Engineer: The target is small ribosomal subunit protein bS6 from an Anaerolineae bacterium.

Target sequence: MRTYELLYIIRPDLDEEGMASLVARVQGTIESLGGKVDGVIQTEPWGRRRLAYPISHFEEGFYVLCHFSLEPTRLAELERALKLTDGILRYLLTRRQA

Starting minibinder: MSAVEEMLENLIERVEEDEEDPLDVFRMAFAFFKMKYAGGEFEDVDEEEVAEAFEKGLEKLKSGLIKSVKDALQEVLDAIQ

The two are predicted to dock like this:
């Protein structure tokens, strides 16, 4: 078990129900691989919050940050599932030290 | 070491030297910082100082002065230490 952080961007044209369903699906996928979600951070309205910088540098969408633990051997399966998930525009997955 | 420095070190370890789209990966790293900051994950961090370092790295990647996302992230880390 190692601790990871996942940032992903959800399409901005989903409604609130669609966004919540996708967030739950990502969490469910992690759990189905034997992982545990430790925290989820979302910005209002579900990641469309403007950053302090010009918007031209950032993809518009709903930004979700997820803290989770998972066996390293299952990470490739998680990434494959994320790549196949409609509605996720981009993601960044990194290991957490500790 | 501060939490933001630890974040940058982890990102530097994660990214590949030959990333297909280094600018996109760097933008994601920048967004990663912003999300962690908004979530209250940093103590005593100067958000504007860190953001400025990211902006400088972004410009260097766009202009070709730096070609590697790893090197650009290292410059951010160096700028805030």
């Amino acid at each position: 078990m190692r601790t990871y952080e996942l940032l992903y961007i959800i399409r901005p044209d989903l409604d609130e129900e669609g966004m919540a369903s996708l967030v739950a699906r990502v969490q469910g996928t992690i759990e189905s691989l034997g992982g545990k979600v430790d925290g989820v951070i979302q910005t209002e309205p579900w990641g469309r919050r403007r950053l302090a910088y010009p918007i031209s540098h950032f993809e518009e969408g709903f930004y979700v940050l997820c803290h989770f633990s998972l066996e390293p051997t299952r990470l490739a399966e998680l990434e494959r599932a994320l790549k196949l998930t409609d509605g996720i525009l981009r993601y960044l997955l990194t290991r957490r030290q500790a | 070491m501060s939490a933001v420095e630890e974040m940058l070190e982890n990102l530097i370890e994660r990214v590949e030297e030959d990333e297909e789209d280094p600018l996109d990966v760097f933008r994601m790293a920048f967004a990663f910082f912003k999300m962690k900051y908004a979530g209250g994950e940093f103590e005593d961090v100067d958000e504007e100082e860190v953001a400025e370092a990211f902006e400088k790295g972004l410009e260097k990647l766009k202009s070709g002065l730096i070609k590697s996302v790893k090197d650009a992230l290292q410059e951010v880390l160096d700028a805030i230490q």

Analyst: All structures and outcomes here are computed predictions, not measurements.

Engineer: In binder helix 2, Phe32 lies against target Glu5, Leu7, Leu65, Leu92 and Thr94, and Lys36 forms a salt bridge with that Glu5. Any binding benefit from Phe32Tyr/Lys36Trp?

Analyst: None. It's a large predicted liability, leaving no reliable binding mode. Adding a hydroxyl among leucines and removing a charge pair could both be costly.

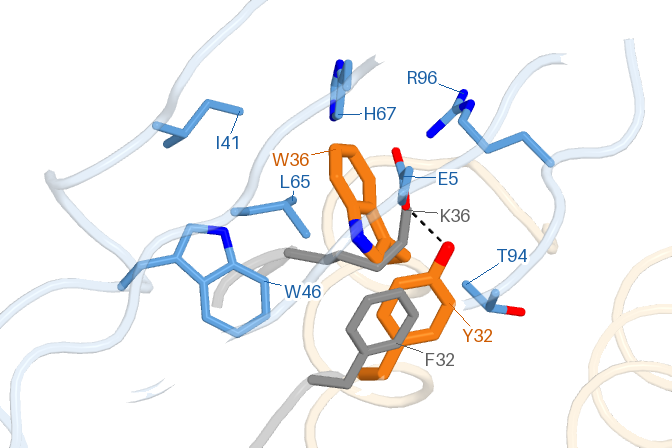
Phe32Tyr/Lys36Trp near target Glu5, Leu65 and Thr94, with old side chains gray, new ones orange and target residues blue. Here and below, any dashes link polar atoms that lie close in one sampled model; a bond that most other predictions lack is treated as absent in the text.

Engineer: Binder loop residue Glu41 hydrogen-bonds to target His67 but sits near the like-charged Glu5. Tell me whether Lys36Thr/Glu41Gly affects binding.

Analyst: It seems to: predicted binding weakens sharply, and the binder's placement is uncertain. Any relief from repulsion may be outweighed by losing the salt bridge and hydrogen bond.

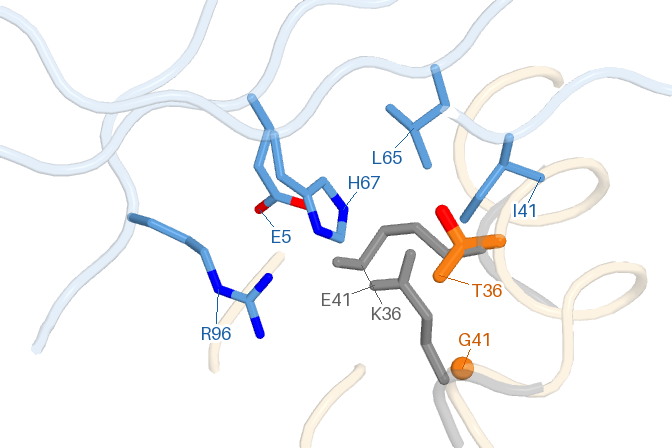
Lys36Thr/Glu41Gly overlaid on the parent's pose, near target Glu5 and His67.

Engineer: In binder helix 1, Asn10 grazes target Thr94 through Gln97, and Leu11 rests on target Leu92 and Thr94. Does Asn10Ala/Leu11Phe bind less or more avidly than the parent sequence, our best so far?

Analyst: Less avidly, by prediction. Phe11 keeps the same partners, Ala10 skims fewer, and new contacts from binder Phe30 and Phe32 don't compensate. The contacts leave the decline unexplained.

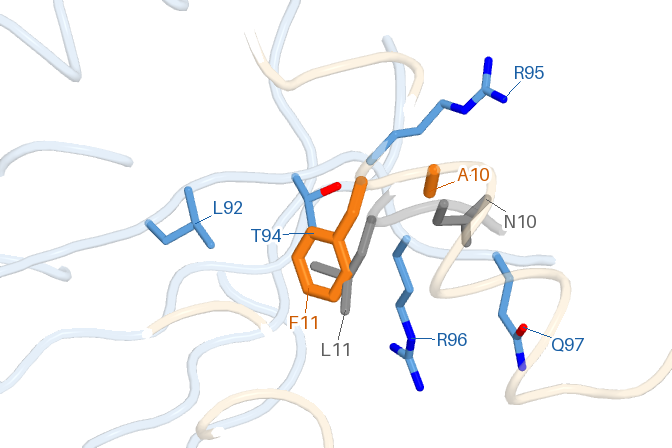
Asn10Ala/Leu11Phe beside target Leu92, Thr94 and Arg95.

Engineer: In binder helix 2, Phe30 touches target Phe58, and Lys34 just reaches target Ala52. Any benefit from Leu11Tyr/Phe30Glu/Lys34Ser/Glu41Met?

Analyst: None. It's a severe predicted liability, with no dependable complex. Putting a charge against an aromatic ring may contribute, but these mutations can't be separated.

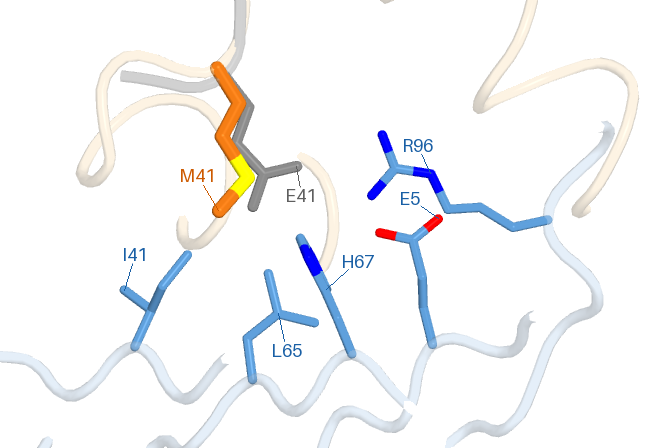
Glu41Met overlaid on the parent's pose, near target Glu5, His67 and Arg96.

Engineer: Binder Glu47, in helix 3, has no lasting target contact. Tell me whether Leu11Arg/Lys34Leu/Glu41Ile/Glu47Leu affects binding.

Analyst: It seems to: modelled binding weakens greatly, and no clear arrangement emerges. Arginine may suit the patch around target Leu92 poorly, and isoleucine can't supply the side-chain hydrogen bond to target His67.

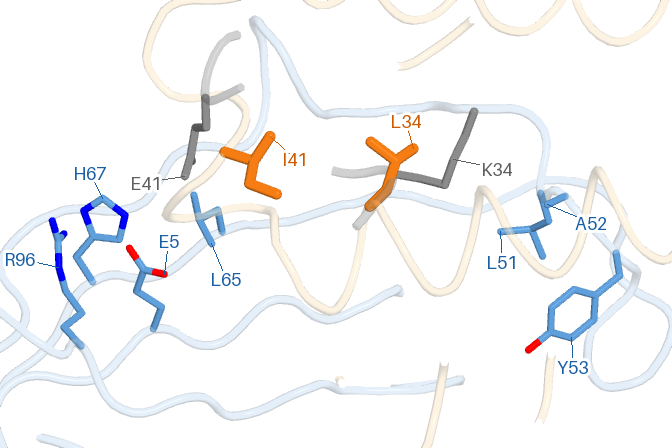
Lys34Leu/Glu41Ile with target Ala52, Glu5 and His67.

Engineer: Binder Glu59, also in helix 3, stays clear of the target. Does Leu11Trp/Glu59Tyr bind less or more avidly than the parent sequence?

Analyst: Less avidly, in the model. Trp11 still meets target Leu92 and Thr94, but the binder shifts. Its Phe32 loses target Glu5 and Thr94, although its Glu16 gains a salt bridge to target Lys83. The bulky indole may displace the helices.

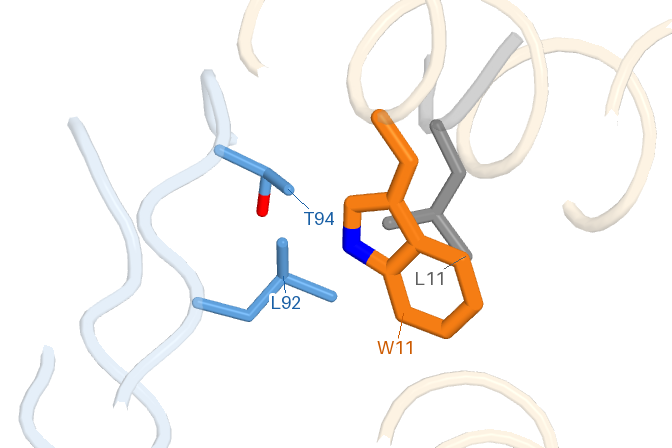
Leu11Trp beside target Leu92 and Thr94.

Engineer: Binder Leu58, in helix 3, has no regular partner, while Phe30 leans on target Phe58. Any benefit from Phe30Leu/Leu58Asn?

Analyst: No predicted benefit, no harm, so the starting design remains the parent sequence. Leu30 still reaches Phe58, and Asn58 hydrogen-bonds to target His57. A ring seems dispensable at position 30, unless the two effects cancel.

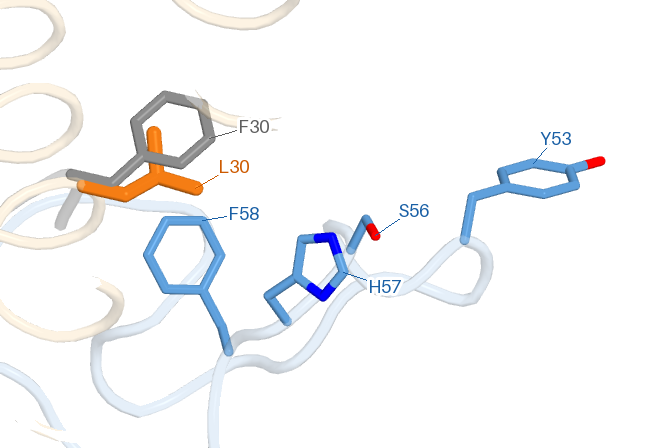
Phe30Leu near target His57 and Phe58.

Engineer: Binder Ala29, in helix 2, only brushes target Leu92. Tell me whether Ala29Asn/Glu59Val affects binding.

Analyst: It seems to: predicted binding improves, and this becomes the parent sequence. Asn29 now settles against Leu92, while Val59 stays off the interface. The longer side chain at 29 plausibly fills a gap, though neither mutation is tested alone.

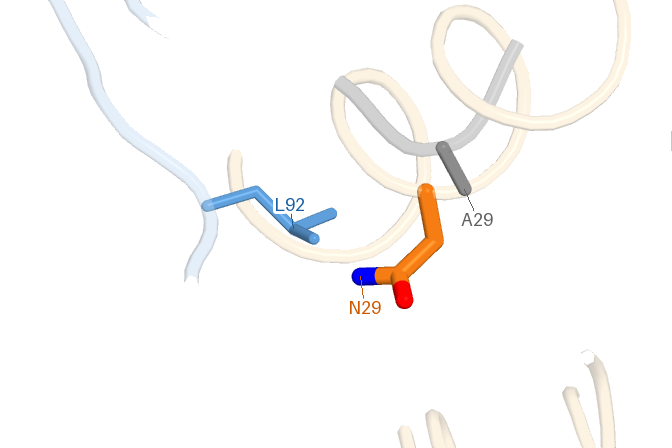
Ala29Asn beside target Leu92.

Engineer: Along binder helix 2, Arg27 touches target Tyr53, and Met28 spans target Leu7, Ile9, Arg90, Tyr91 and Leu92. Binder Phe32 also covers Leu7 and Leu92, and Met35 meets target Leu7, Trp46 and Tyr63. Does Arg27Lys/Met28Ala/Phe32Gly/Met35Tyr bind less or more avidly?

Analyst: Far less avidly, by prediction, with no trustworthy placement. Shrinking positions 28 and 32 probably strips hydrophobic cover from the target's sheet, and glycine can also loosen a helix.

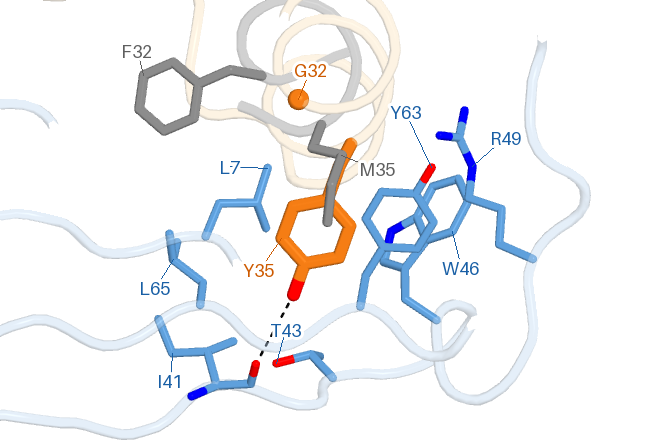
Phe32Gly/Met35Tyr near target Leu7, Trp46, Tyr63 and Leu65.

Engineer: Binder Arg14, in helix 1, pairs with target Glu79 and hydrogen-bonds to the backbone of target Leu93. Binder Gly39, in helix 2, skims target Pro45. Any benefit from Arg14Met/Gly39Ala?

Analyst: Yes, a predicted benefit, and both carry forward. Met14 lies against target Tyr4, Leu93, Thr94 and Arg95, and Ala39 against target Pro45 and Trp46. Binder Glu16 gains a salt bridge to target Lys83 but approaches the like-charged Glu79. Broader nonpolar packing may repay the lost polar bonds.

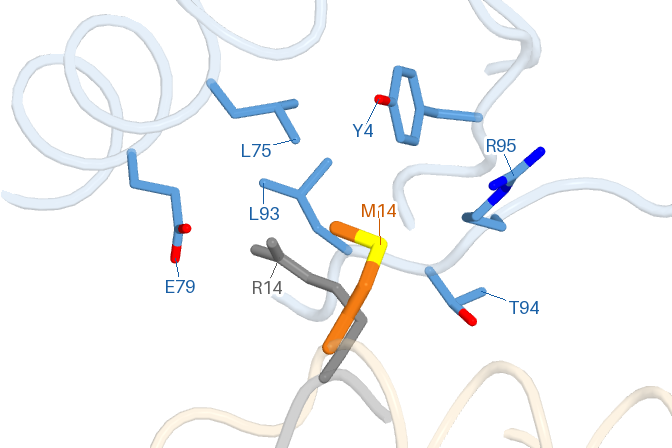
Arg14Met among target Tyr4, Glu79, Leu93 and Arg95.

Engineer: In this parent sequence, neither Phe30 nor helix 3's Ala51 consistently reaches the target. Tell me whether Phe30Met/Ala51Ser affects binding.

Analyst: It doesn't appear to in the prediction, so neither is kept. The new residues also stay off the target, which probably explains why.

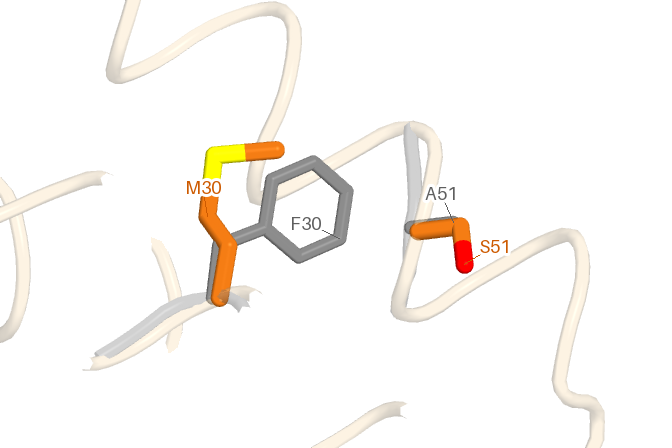
Phe30Met/Ala51Ser, with no target residue near enough to draw.

Engineer: Binder Glu6, in helix 1, touches target Gln97, and Val25, in helix 2, has no steady partner. Binder Phe32 now meets target Leu7, Leu92 and Thr94, and Met35 meets target Pro45, Trp46, Arg49 and Tyr63. Does Glu6Arg/Val25Met/Phe32Leu/Met35Ile bind less or more avidly?

Analyst: More avidly, as modelled, making it the parent sequence. Met25 reaches target Arg90, Leu32 nestles among target Leu7, Leu65 and Leu92, and Ile35 covers target Leu7, Thr43, Trp46, Tyr63 and Leu65. Arg6 only grazes Gln97. The binder shifts, engaging target His57 and Phe58 while giving up bonds to Tyr53 and Lys83. Compact aliphatic side chains may seat helix 2 better, but the credit belongs to the whole set.

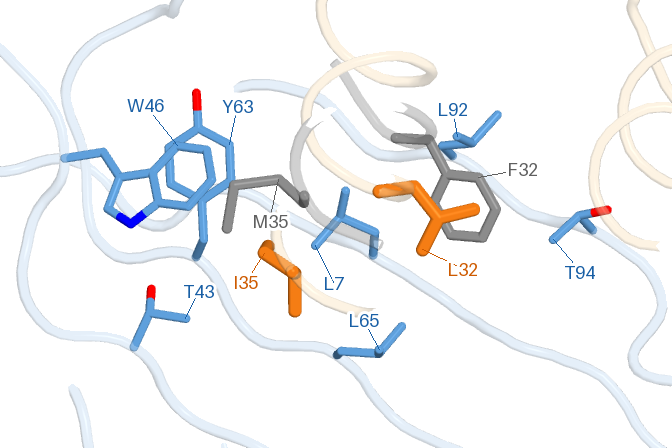
Phe32Leu/Met35Ile against target Leu7, Trp46, Tyr63, Leu65 and Leu92.

Engineer: Binder Met14 lies along target Leu93 through Arg95, while Asn29 and Leu32 share target Leu92. Any benefit from restoring the original residues with Arg6Glu/Met14Arg/Asn29Ala/Leu32Phe?

Analyst: None. It's a large predicted liability. Arg14 regains its salt bridge to target Glu79 but loses Tyr4 and Arg95, and Ala29 scarcely reaches Leu92. Phe32 touches more of the target than leucine does, so fit may matter more than reach.

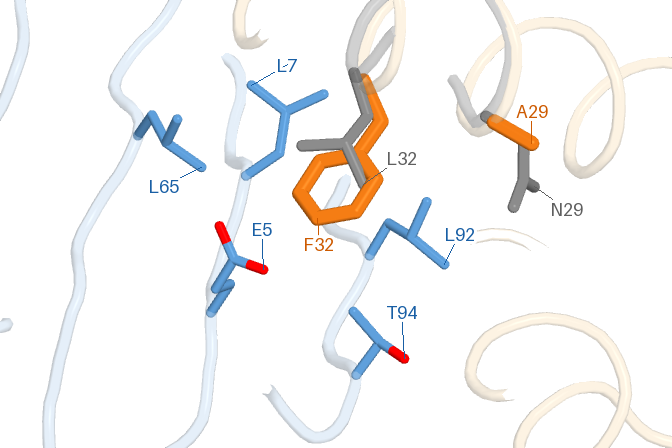
Asn29Ala/Leu32Phe near target Leu7, Leu65 and Leu92.

Engineer: Binder loop residue Asp21 brushes target Arg90, where Met25 rests, and binder Arg27 hydrogen-bonds to the backbone of target His57. Tell me whether Asp21His/Met25Leu/Arg27Glu/Ala51Ser affects binding.

Analyst: It seems to: computed binding weakens. His21, Glu27 and Ser51 make no lasting contact, and Leu25 merely skims target Leu92. Losing the holds on Arg90 and His57 is a likely cause.

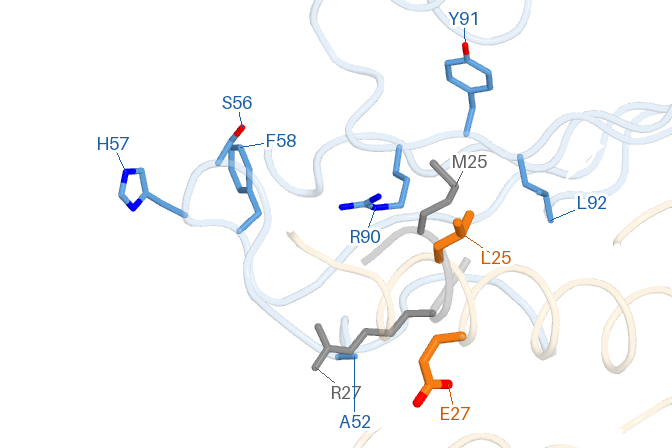
Met25Leu/Arg27Glu near target His57, Arg90 and Leu92.

Engineer: Binder Glu41, still near target Glu5, now forms a salt bridge with target Arg96. Does Met25Leu/Glu41Asp bind less or more avidly than the parent sequence?

Analyst: Much less avidly, by prediction. Asp41 keeps the repulsion without the bridge, Leu25 again misses target Arg90, and helix 2 loses contacts with target His57 and Phe58. Both replacements may simply be too short.

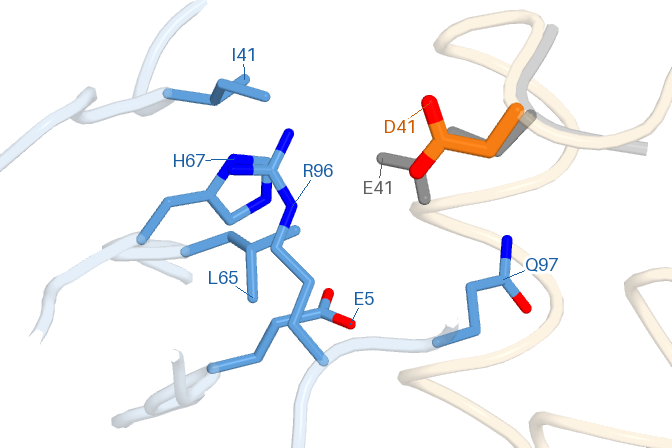
Glu41Asp near target Glu5 and Arg96.

Engineer: Binder Met28 still spans the sheet, and Ala31, in the same helix, tucks against target Trp46, Phe58 and Tyr63. Any benefit from Met28Ser/Ala31Pro?

Analyst: None. It's a major predicted liability, with no convincing bound structure. Serine probably leaves the hydrophobic patch unfilled, and proline may kink the helix.

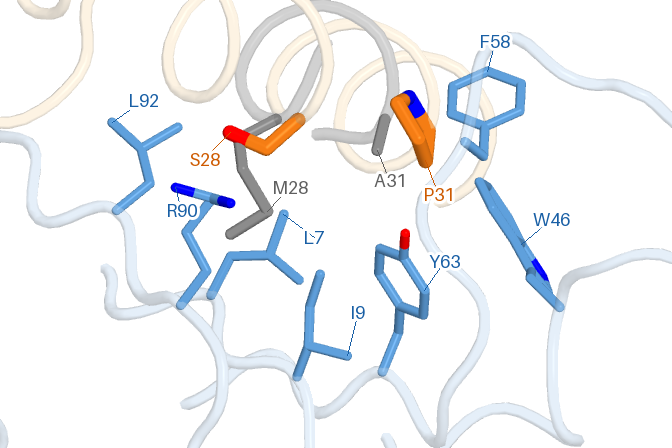
Met28Ser/Ala31Pro overlaid on the parent's pose, near target Leu7, Ile9, Phe58 and Tyr63.

Engineer: Binder Lys36 pairs with target Glu5, close to the positive target Arg96. Tell me whether Met28Glu/Lys36Arg affects binding.

Analyst: It seems to: predicted binding weakens drastically, and the docking is unresolved. Arginine preserves the charge at 36, so burying a carboxylate at 28 is the likelier culprit, though that isn't isolated.

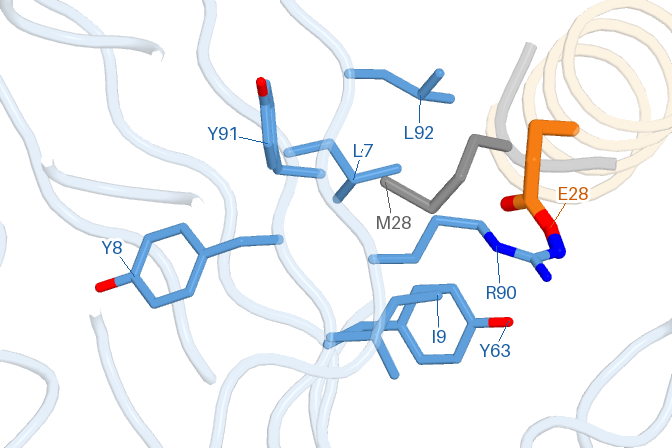
Met28Glu among target Leu7, Ile9, Arg90 and Leu92.

Engineer: Binder Arg6 grazes target Gln97, Leu11 and Leu32 share target Leu92, and Phe30 meets target Phe58. Does Arg6Thr/Leu11Tyr/Phe30Trp/Leu32Ile bind less or more avidly?

Analyst: Far less avidly, in the model. Thr6 contacts Gln97 and Tyr11 keeps leucine's partners, but Trp30 leaves the interface and Ile32 loses target Leu65. The binder shifts, taking its Met28 off target Leu7 and its Arg27 off the backbone of target His57. Larger rings and altered branching may unseat helix 2.

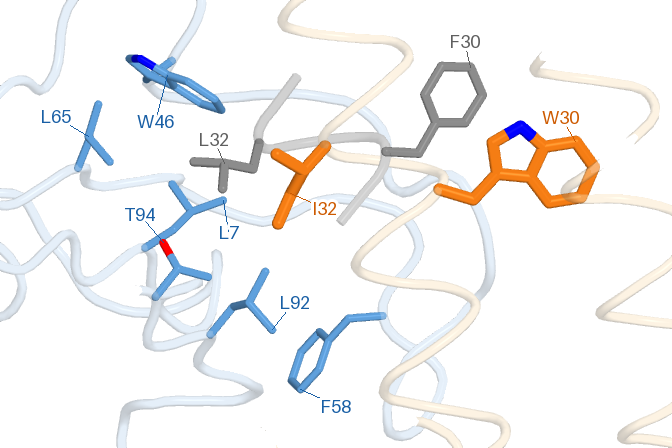
Phe30Trp/Leu32Ile near target Leu7, Phe58, Leu65 and Leu92.

Engineer: Which design comes out best overall?

Analyst: The one carrying Glu6Arg/Arg14Met/Val25Met/Ala29Asn/Phe32Leu/Met35Ile/Gly39Ala/Glu59Val. Its interface is confidently modelled, and it is predicted to bind far better than the start.

Final sequence: MSAVERMLENLIEMVEEDEEDPLDMFRMNFALFKIKYAAGEFEDVDEEEVAEAFEKGLVKLKSGLIKSVKDALQEVLDAIQ

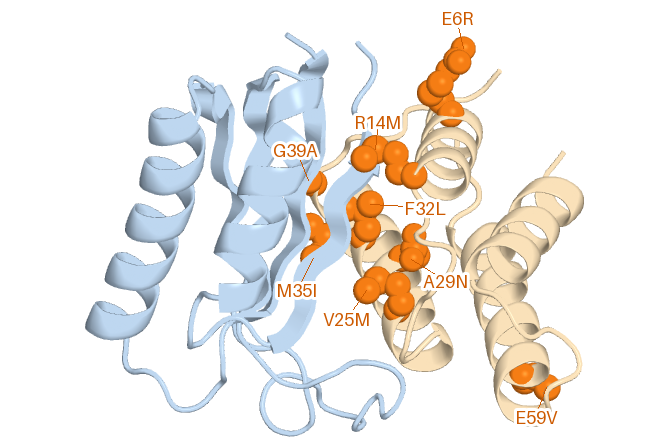
The final complex, with the target pale blue, the binder pale orange and the changed side chains as orange spheres.

Engineer: What does this target want from a binder?

Analyst: The predictions favor a hydrophobic helix face across target Leu7, Ile9, Tyr63, Leu65 and Leu92. On the binder, that means a long nonpolar Met28, a small Ala31, and aliphatic Leu32 and Ile35, with Leu11, Met14 and Asn29 extending the packing. At the rim, they favor side chains with reach: binder Met25 to target Arg90, Arg27 to the backbone of target His57, Lys36 to target Glu5, and Glu41 to target Arg96. Binder position 30 appears to tolerate leucine or methionine.

They disfavor variants with aromatics or arginine at binder position 11, small or charged residues at 28, proline or glycine in the middle of helix 2, or shortened rim side chains. Because the mutations always come in groups, each single-position preference remains an inference.